Designing a minibinder against a bacterial sugar ABC transporter ATP-binding protein

Our target is a bacterial sugar ABC transporter ATP-binding protein: MAIEMTGISKSYGAVKAIEGVDFTVEPGEIVGLVGDNGAGKSTLIKCLSGVLQPDEGEIVVDGQRRQFRTPNEARAAGIETLYQDLALSDGLNVAMNVFLGREVTTRGGWLKFREMHEHASRIINRFSIREVETTTYVKNISGGQRQVVALARTLGFGSRYVILDEPTSALSPAAADEVIEVVRNLREEGFGVVMITHNVPHAFETTDRIVVMHLGEIAGERVTREATHQEIVSLVMGAQRIADESPPPADRS

We start from this minibinder: SEEEEMEERERELIRRLRELDEFAMGLEDKYDEVANFYDLTPEEQEEYLENHPLSKEIREYIEADKEFSKIFKELVELLREKREQ

Modelled complex:
Amino acid sequence: MAIEMTGISKSYGAVKAIEGVDFTVEPGEIVGLVGDNGAGKSTLIKCLSGVLQPDEGEIVVDGQRRQFRTPNEARAAGIETLYQDLALSDGLNVAMNVFLGREVTTRGGWLKFREMHEHASRIINRFSIREVETTTYVKNISGGQRQVVALARTLGFGSRYVILDEPTSALSPAAADEVIEVVRNLREEGFGVVMITHNVPHAFETTDRIVVMHLGEIAGERVTREATHQEIVSLVMGAQRIADESPPPADRS
Amino acid sequence: SEEEEMEERERELIRRLRELDEFAMGLEDKYDEVANFYDLTPEEQEEYLENHPLSKEIREYIEADKEFSKIFKELVELLREKREQ
């Protein structure tokens, strides 16, 4: 079972954002999607998350062909996306952020506030390295804790794949380490994880496999433990692709 | 602007939710009878509301719950609208 994207292409007018992209991720695997800004990573994840519809190609999730017209359809297929902007409500506490978009009722339709906080705590403890008080306001917690709150809000009963958009960007080394451990915990729980990053060292530290995009195409992929930093940097810059017989697209306008 | 109105409404809803959560949690922390009220049978709930020494506090908790649920749903809808723009 897997996510399988085959021949995915997307244009914005005359600009080919991605062309002929093949991409896969399996449950229990962390795939790093790496490349410079403008390489096509954002467009690819928007297609997978249902924000954009590809112009060509197909998406198969766990053996079923999908055409996501909305993000809700991708979520119904088991794909959850945490964008770089986690969209947490900083003025709400941890428990309330977890329950945004959920029905929060007891049997009979009434809310029990203690149960709301206890449920949020249980979900958070699945992935968190550090204890988080559910009454704490989200503006006062660390970057790693913010990731866990966003995951706790997003993950449903049927979630099987998690896309993380630049999850370590603009974090201190300590906060980035926390996030990396959260990503590893997701893998241990059996999720298929896509980590989108321009930070090659973090990709090496976190992932099982690195897929590199350059100029809207797949430049190459490597099993992380078998690759070198230099190989991946070369692919990001297009050096290995340029050495192939297929030159980059000439028209970038 | 429409965006400014949505953000102002969002802040207003958040402020009220914070007040209601703090109030309701405070009653739950102080009184096990409030914390466990919804675990009671409908008959027991009615007896508590009519005759229990804490009936006033229980009614206040129920009202906070109703208002919280209403405002929370409104906030969810507002956030969904912002995202779809």

Every structure and binding outcome here is a computed prediction, with no experimental measurement behind it.

The first variant changes binder Arg18, in helix 1, to Asn. The arginine lies against target Tyr137 and hydrogen-bonds to it. Judged against the starting design, the mutation confers improved predicted binding. Asn18 still touches Tyr137 but bonds to the backbone of target Gly91, so a short amide probably suits this loop. This becomes our working design, which we keep until a variant beats it.

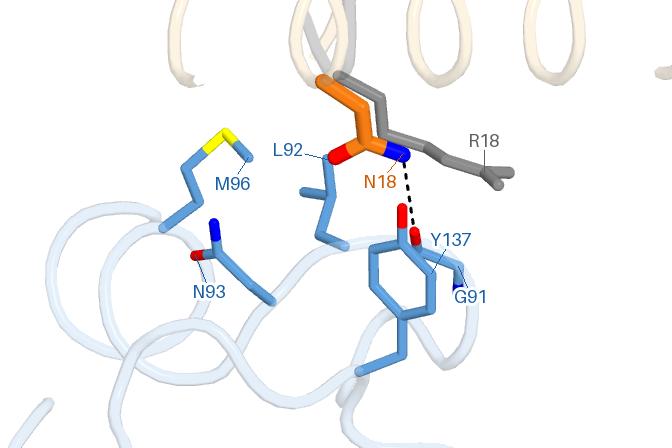
Arg18 to Asn, with the old side chain gray, the new one orange, and target residues including Gly91 and Tyr137 blue. Each close-up shows one of several predicted models, with close polar atoms joined by dashes; only those that persist from model to model count as bonds in the text.

Next come Leu20 to Gln in helix 1 and Gln45 to Asp in helix 3. Leu20 only grazes target Phe113, and Gln45 has no lasting contact. For predicted binding, the pair is detrimental. Neither position gains a partner, but the binder shifts and its Met25 and Glu28 lose contacts with Phe113. Why it moves is unclear.

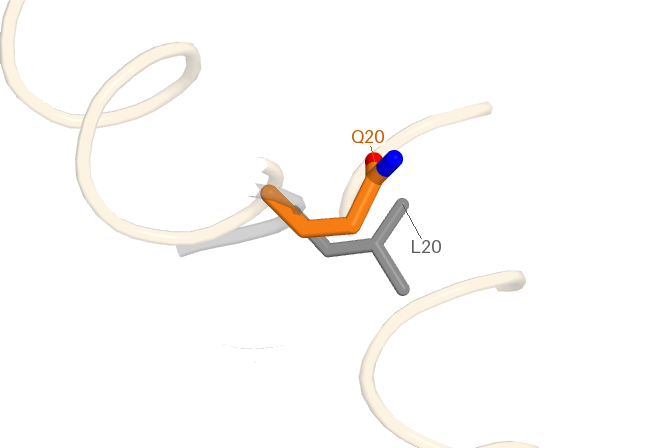
Leu20 to Gln, with no target residue near enough to draw.

Now take Glu28 to Lys. This helix 1 glutamate rests on target Lys112 and Phe113 and hydrogen-bonds to the backbone of Phe113 and Arg114. What the mutation does, basically, is reduce predicted binding. The binder shifts, and Lys28 merely brushes Arg114. Lysine cannot accept those hydrogen bonds, and the positively charged surroundings probably repel it.

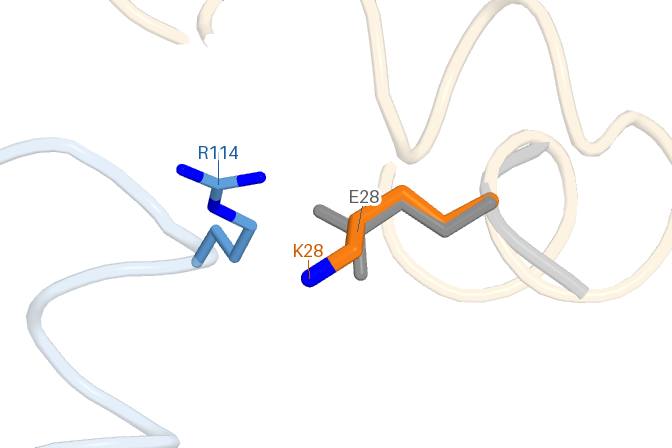
Glu28 to Lys beside target Arg114, with the old binder laid onto the new pose.

Asp21 to Glu lengthens a helix 1 side chain that hydrogen-bonds to target Asn93 and His117 and touches Met96. Judged against the working design, it confers essentially no change in predicted binding. Both hydrogen bonds survive, suggesting that either carboxylate serves. We keep Asp21.

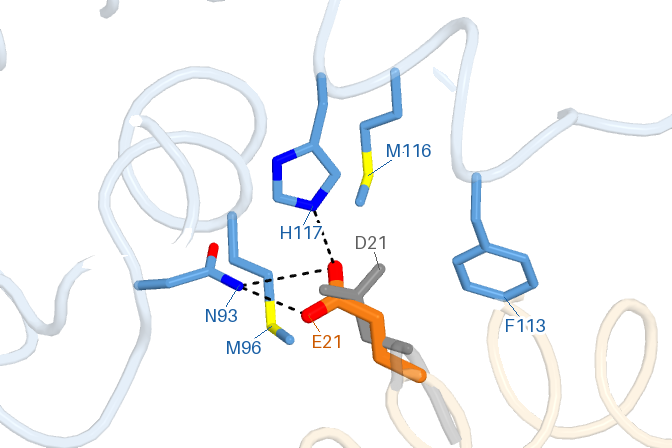
Asp21 to Glu among target Asn93, Met96, Phe113 and His117.

Asn18 to Phe replaces the amide that meets target Gly91 and Tyr137. For predicted binding, this is severely detrimental. The binder can no longer be placed reliably, so we have no contacts to read. Plausibly, a rigid ring that cannot bond to the Gly91 backbone fits poorly here.

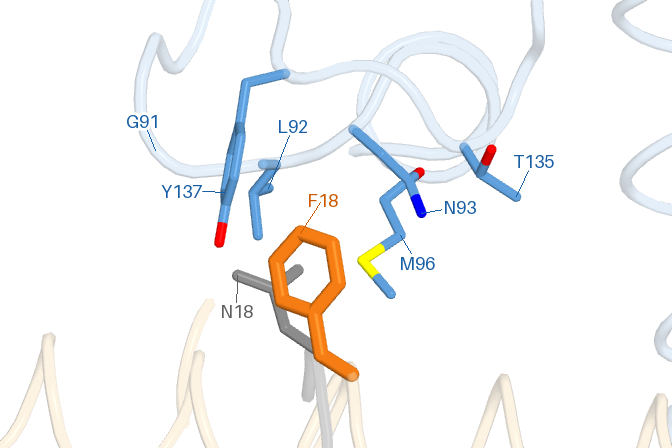
Asn18 to Phe near target Gly91, Leu92 and Tyr137.

In helix 2, Tyr38 to Phe removes the hydroxyl from a ring that skims target Trp110. Its basic effect is to reduce predicted binding. Phe38 settles against target Trp110 and Lys112, but binder Ala35 and Asn36 lose their hydrogen bonds to Lys112. The added packing may not repay that loss.

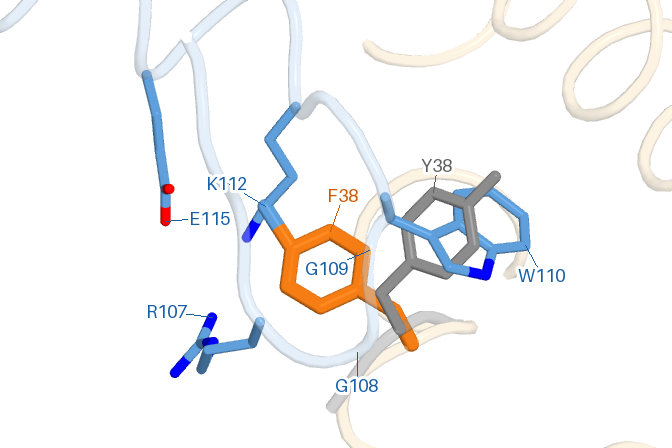
Tyr38 to Phe beside target residues including Trp110 and Lys112.

Back in helix 1, Ala24 to Ile enlarges a side chain sitting on target Phe113. Against the working design, it confers greatly diminished predicted binding. Ile24 still meets Phe113, but binder Tyr61 loses that ring, and binder Asp21 no longer packs against target His117. The branched side chain probably wedges the surfaces apart.

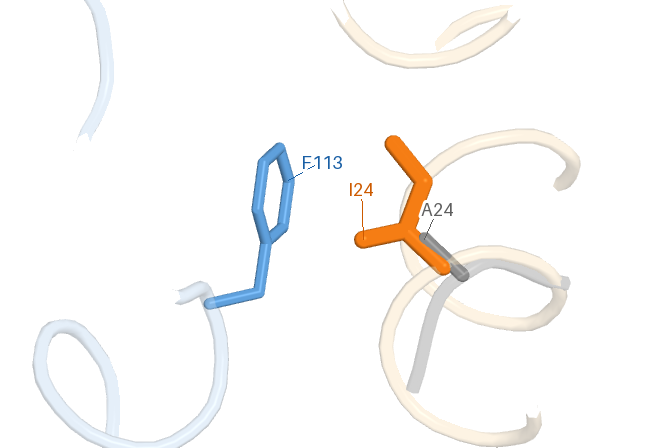
Ala24 to Ile next to target Phe113.

Ala35 to Asp changes a helix 2 residue whose backbone hydrogen-bonds to target Lys112. For binding, the mutation is predicted to be neutral. That bond remains, although binder Asn36 loses its own to Lys112. A backbone contact presumably depends little on the side chain. Ala35 stays.

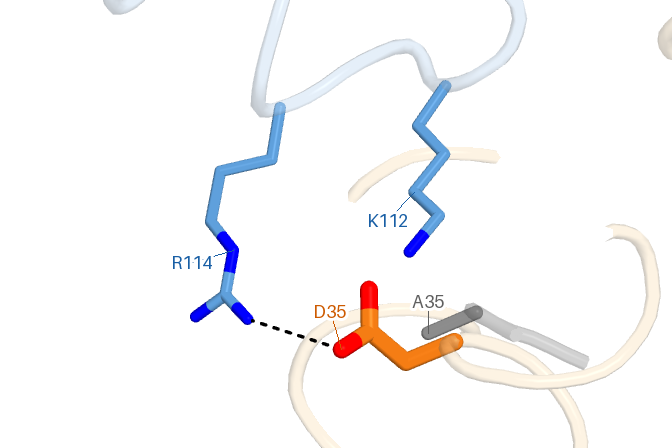
Ala35 to Asp near target Lys112 and Arg114.

Now we pair Leu17 to Tyr with Ala35 to Ser. Leu17, in helix 1, nestles against target Leu92 and Met96, while Ala35 has its backbone bond to Lys112. What the pair does is sharply reduce predicted binding, and no dependable arrangement of the complex emerges. Since position 35 tolerates aspartate, the bulky tyrosine is the likelier cause, though it is never tested alone.

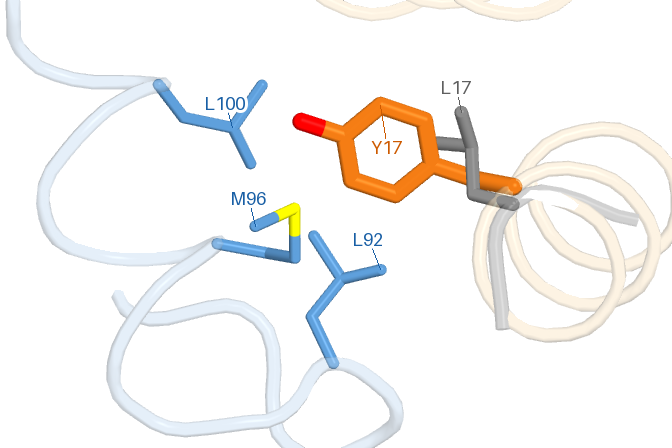
Leu17 to Tyr with target Leu92, Met96 and Leu100.

The next variant combines Ala24 to Met with Phe68 to Glu. Both old residues touch target Phe113, and Phe68, from helix 4, also covers Met96. Judged against the working design, predicted binding is greatly diminished. The binder shifts, with Met24 still on Phe113 and Glu68 scarcely reaching either partner. A charge likely suits this oily patch badly, though bulk at position 24 may also hurt.

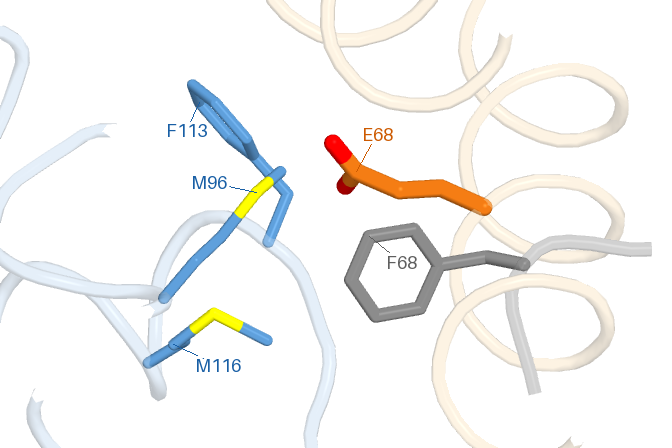
Phe68 to Glu facing target Met96, Phe113 and Met116.

Consider Ile14 to Leu with Tyr61 to Arg. Ile14, in helix 1, lies on target Gly91 and Leu92, and Tyr61, in helix 4, on target Phe113. For predicted binding, the combination is strongly detrimental. No trustworthy binding geometry results. Either mutation could disturb nonpolar packing, and we cannot separate them.

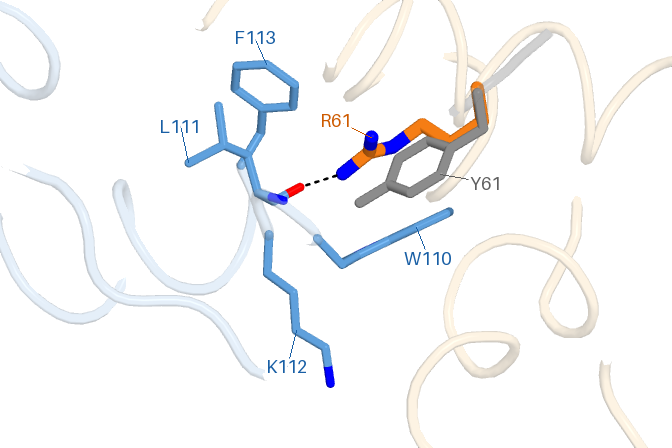
Tyr61 to Arg near target Trp110, Leu111, Lys112 and Phe113.

Farther along helix 4, Leu79 to Ala shortens a side chain that meets target Leu100. Basically, this reduces predicted binding. Ala79 makes no persistent contact, so the leucine's reach probably provides useful hydrophobic cover.

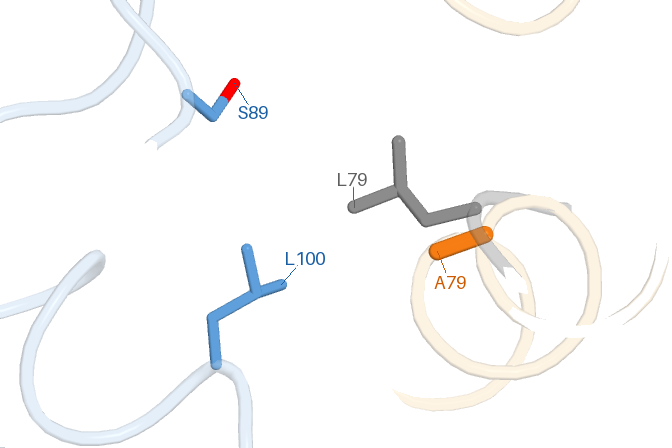
Leu79 to Ala with target Ser89 and Leu100.

Ala24 to Gly removes the methyl group resting on target Phe113. Compared with the working design, it confers improved predicted binding. Gly24 hardly touches the ring, but binder Asp21 now packs against it, and binder Met25 reaches target Arg114 and Thr135. The extra room seems to let these neighbors settle in. We carry Gly24 forward with Asn18.

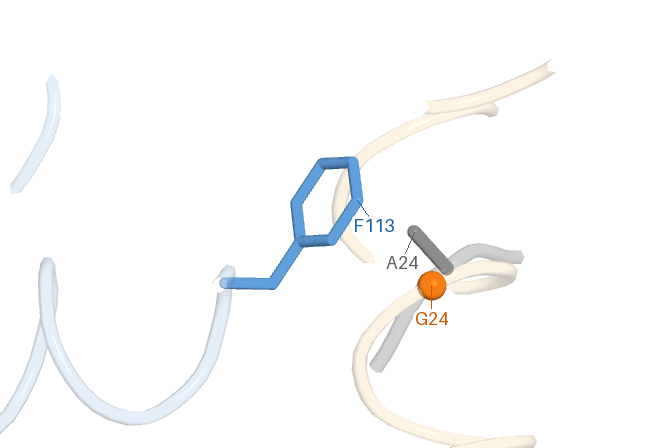
Ala24 to Gly beside target Phe113.

On this background we revisit Asp21 to Glu. The aspartate bonds to target Asn93 and His117 and lies against Met96, Phe113 and His117. For predicted binding, the mutation is neutral. Glu21 preserves both hydrogen bonds, which apparently matter more than side-chain length. Asp21 stays.

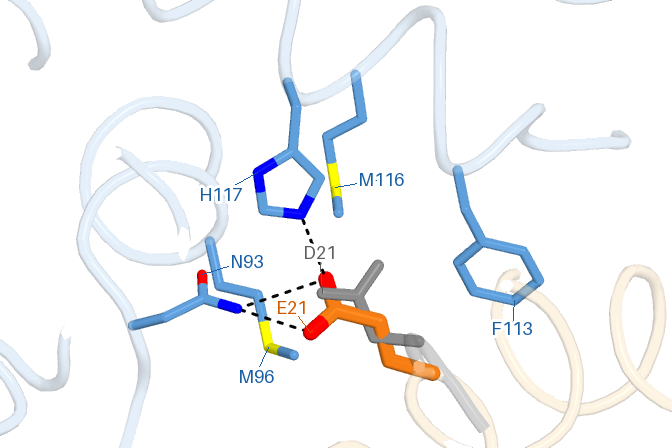
Asp21 to Glu with target Asn93, Met96, Phe113 and His117.

Next, Gly24 to Lys comes with Glu28 to Arg. Gly24 just skims target Phe113, while Glu28 holds the backbone of Phe113 and Arg114. What these mutations do is reduce predicted binding. Lys24 bonds to the Phe113 backbone, and Arg28 to the Arg114 backbone while pairing with target Glu118. However, binder Asp29 loses its salt bridge to Arg114, so added positive charge may cost more than it brings.

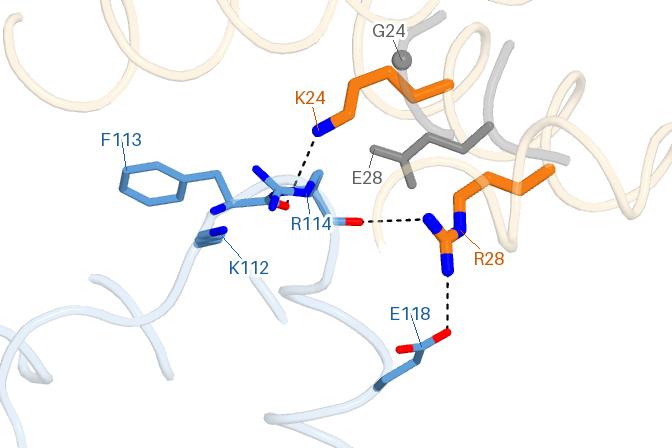
Gly24 to Lys and Glu28 to Arg with target Lys112, Phe113, Arg114 and Glu118.

At the same positions, facing target Phe113 and Arg114, we try Gly24 to Trp and Glu28 to Tyr. Judged against the working design, they confer diminished predicted binding. Trp24 spreads over target Phe113, Arg114 and His117, and Tyr28 leans on Arg114. But the glutamate's hydrogen bonds are gone, and binder Asp21 and Met25 lose packing against His117, suggesting that the rings displace better contacts.

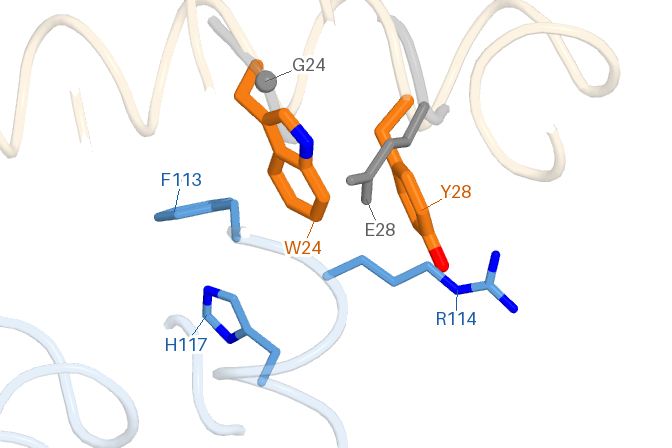
Gly24 to Trp and Glu28 to Tyr near target Phe113, Arg114 and His117, with the old binder laid onto the new pose.

Gly24 to Phe, alone, puts a ring where glycine grazes target Phe113. For predicted binding, this is highly detrimental. Phe24 meets Phe113, but binder Asp21, Met25 and Glu28 each lose some packing. As with isoleucine, crowding is the likely reason.

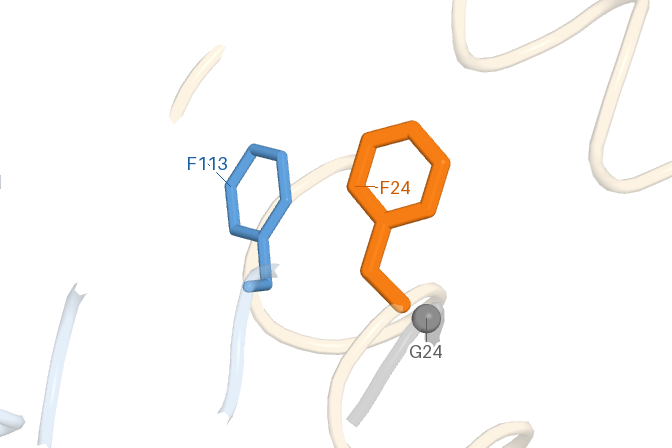
Gly24 to Phe next to target Phe113.

In helix 4, we combine Asp65 to Arg with Val76 to Ala. Asp65 lightly touches target Gly109, Leu111 and Phe113, and Val76 brushes target Leu100. What the pair does, basically, is boost predicted binding. Arg65 hydrogen-bonds to target Thr106 and the Trp110 backbone and lies along Gly108, Lys112 and Phe113, while binder Phe68 and Phe72 gain contact with Trp110. Ala76 stays peripheral. The arginine's reach into this loop plausibly explains the gain, but neither mutation is tested alone. We keep both.

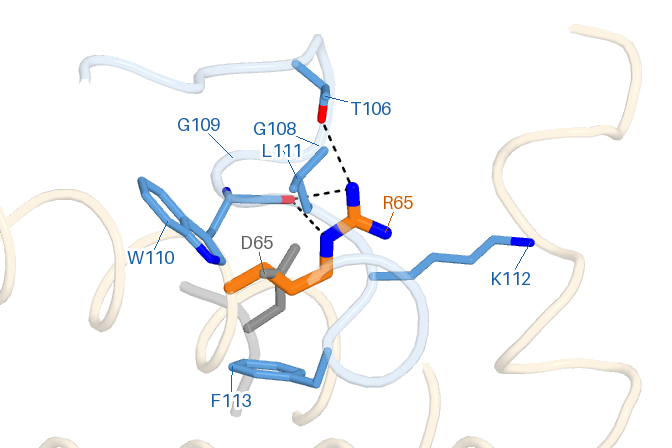
Asp65 to Arg among target Thr106, Gly108, Trp110, Lys112 and Phe113.

The best design overall therefore carries Arg18 to Asn, Ala24 to Gly, Asp65 to Arg and Val76 to Ala. Its interface is confidently modelled, and it is predicted to bind far better than the starting design.

Here is its sequence: SEEEEMEERERELIRRLNELDEFGMGLEDKYDEVANFYDLTPEEQEEYLENHPLSKEIREYIEARKEFSKIFKELAELLREKREQ

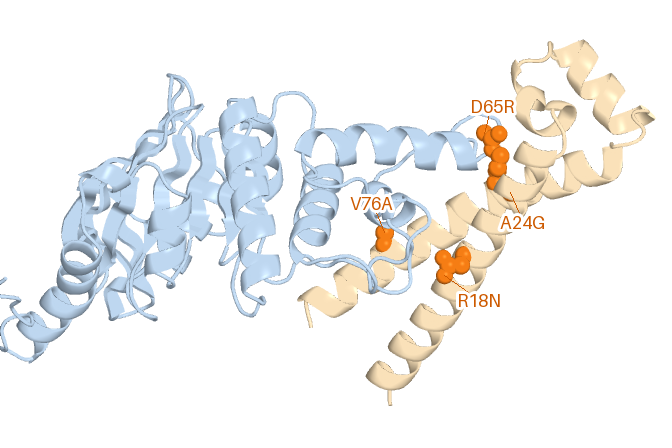
The final complex, with the target pale blue, the binder pale orange, and side chains that differ from the start as orange spheres.

So what does this target want? The predictions favor hydrophobic cover for its Leu92, Met96, Leu100, Trp110 and Phe113, supplied by aliphatic side chains at binder positions 14, 17, 25 and 79 and aromatic ones at 61, 68 and 72. Around that core, they favor binder Asn18 for the target's Gly91 backbone, either acid at 21 for target Asn93 and His117, and binder Glu28 for the backbone of target Phe113 and Arg114. They also favor glycine at binder position 24, tyrosine over phenylalanine at 38, and arginine at 65, at least alongside Ala76.

In the binder, they argue against bulk at 24, phenylalanine at 18, positive charge at 28, a shortened side chain at 79 and, less certainly, charge in place of the aromatic residues. Above all, they favor leaving room for target Phe113, since a larger side chain there can gain contacts of its own while its neighbors lose theirs.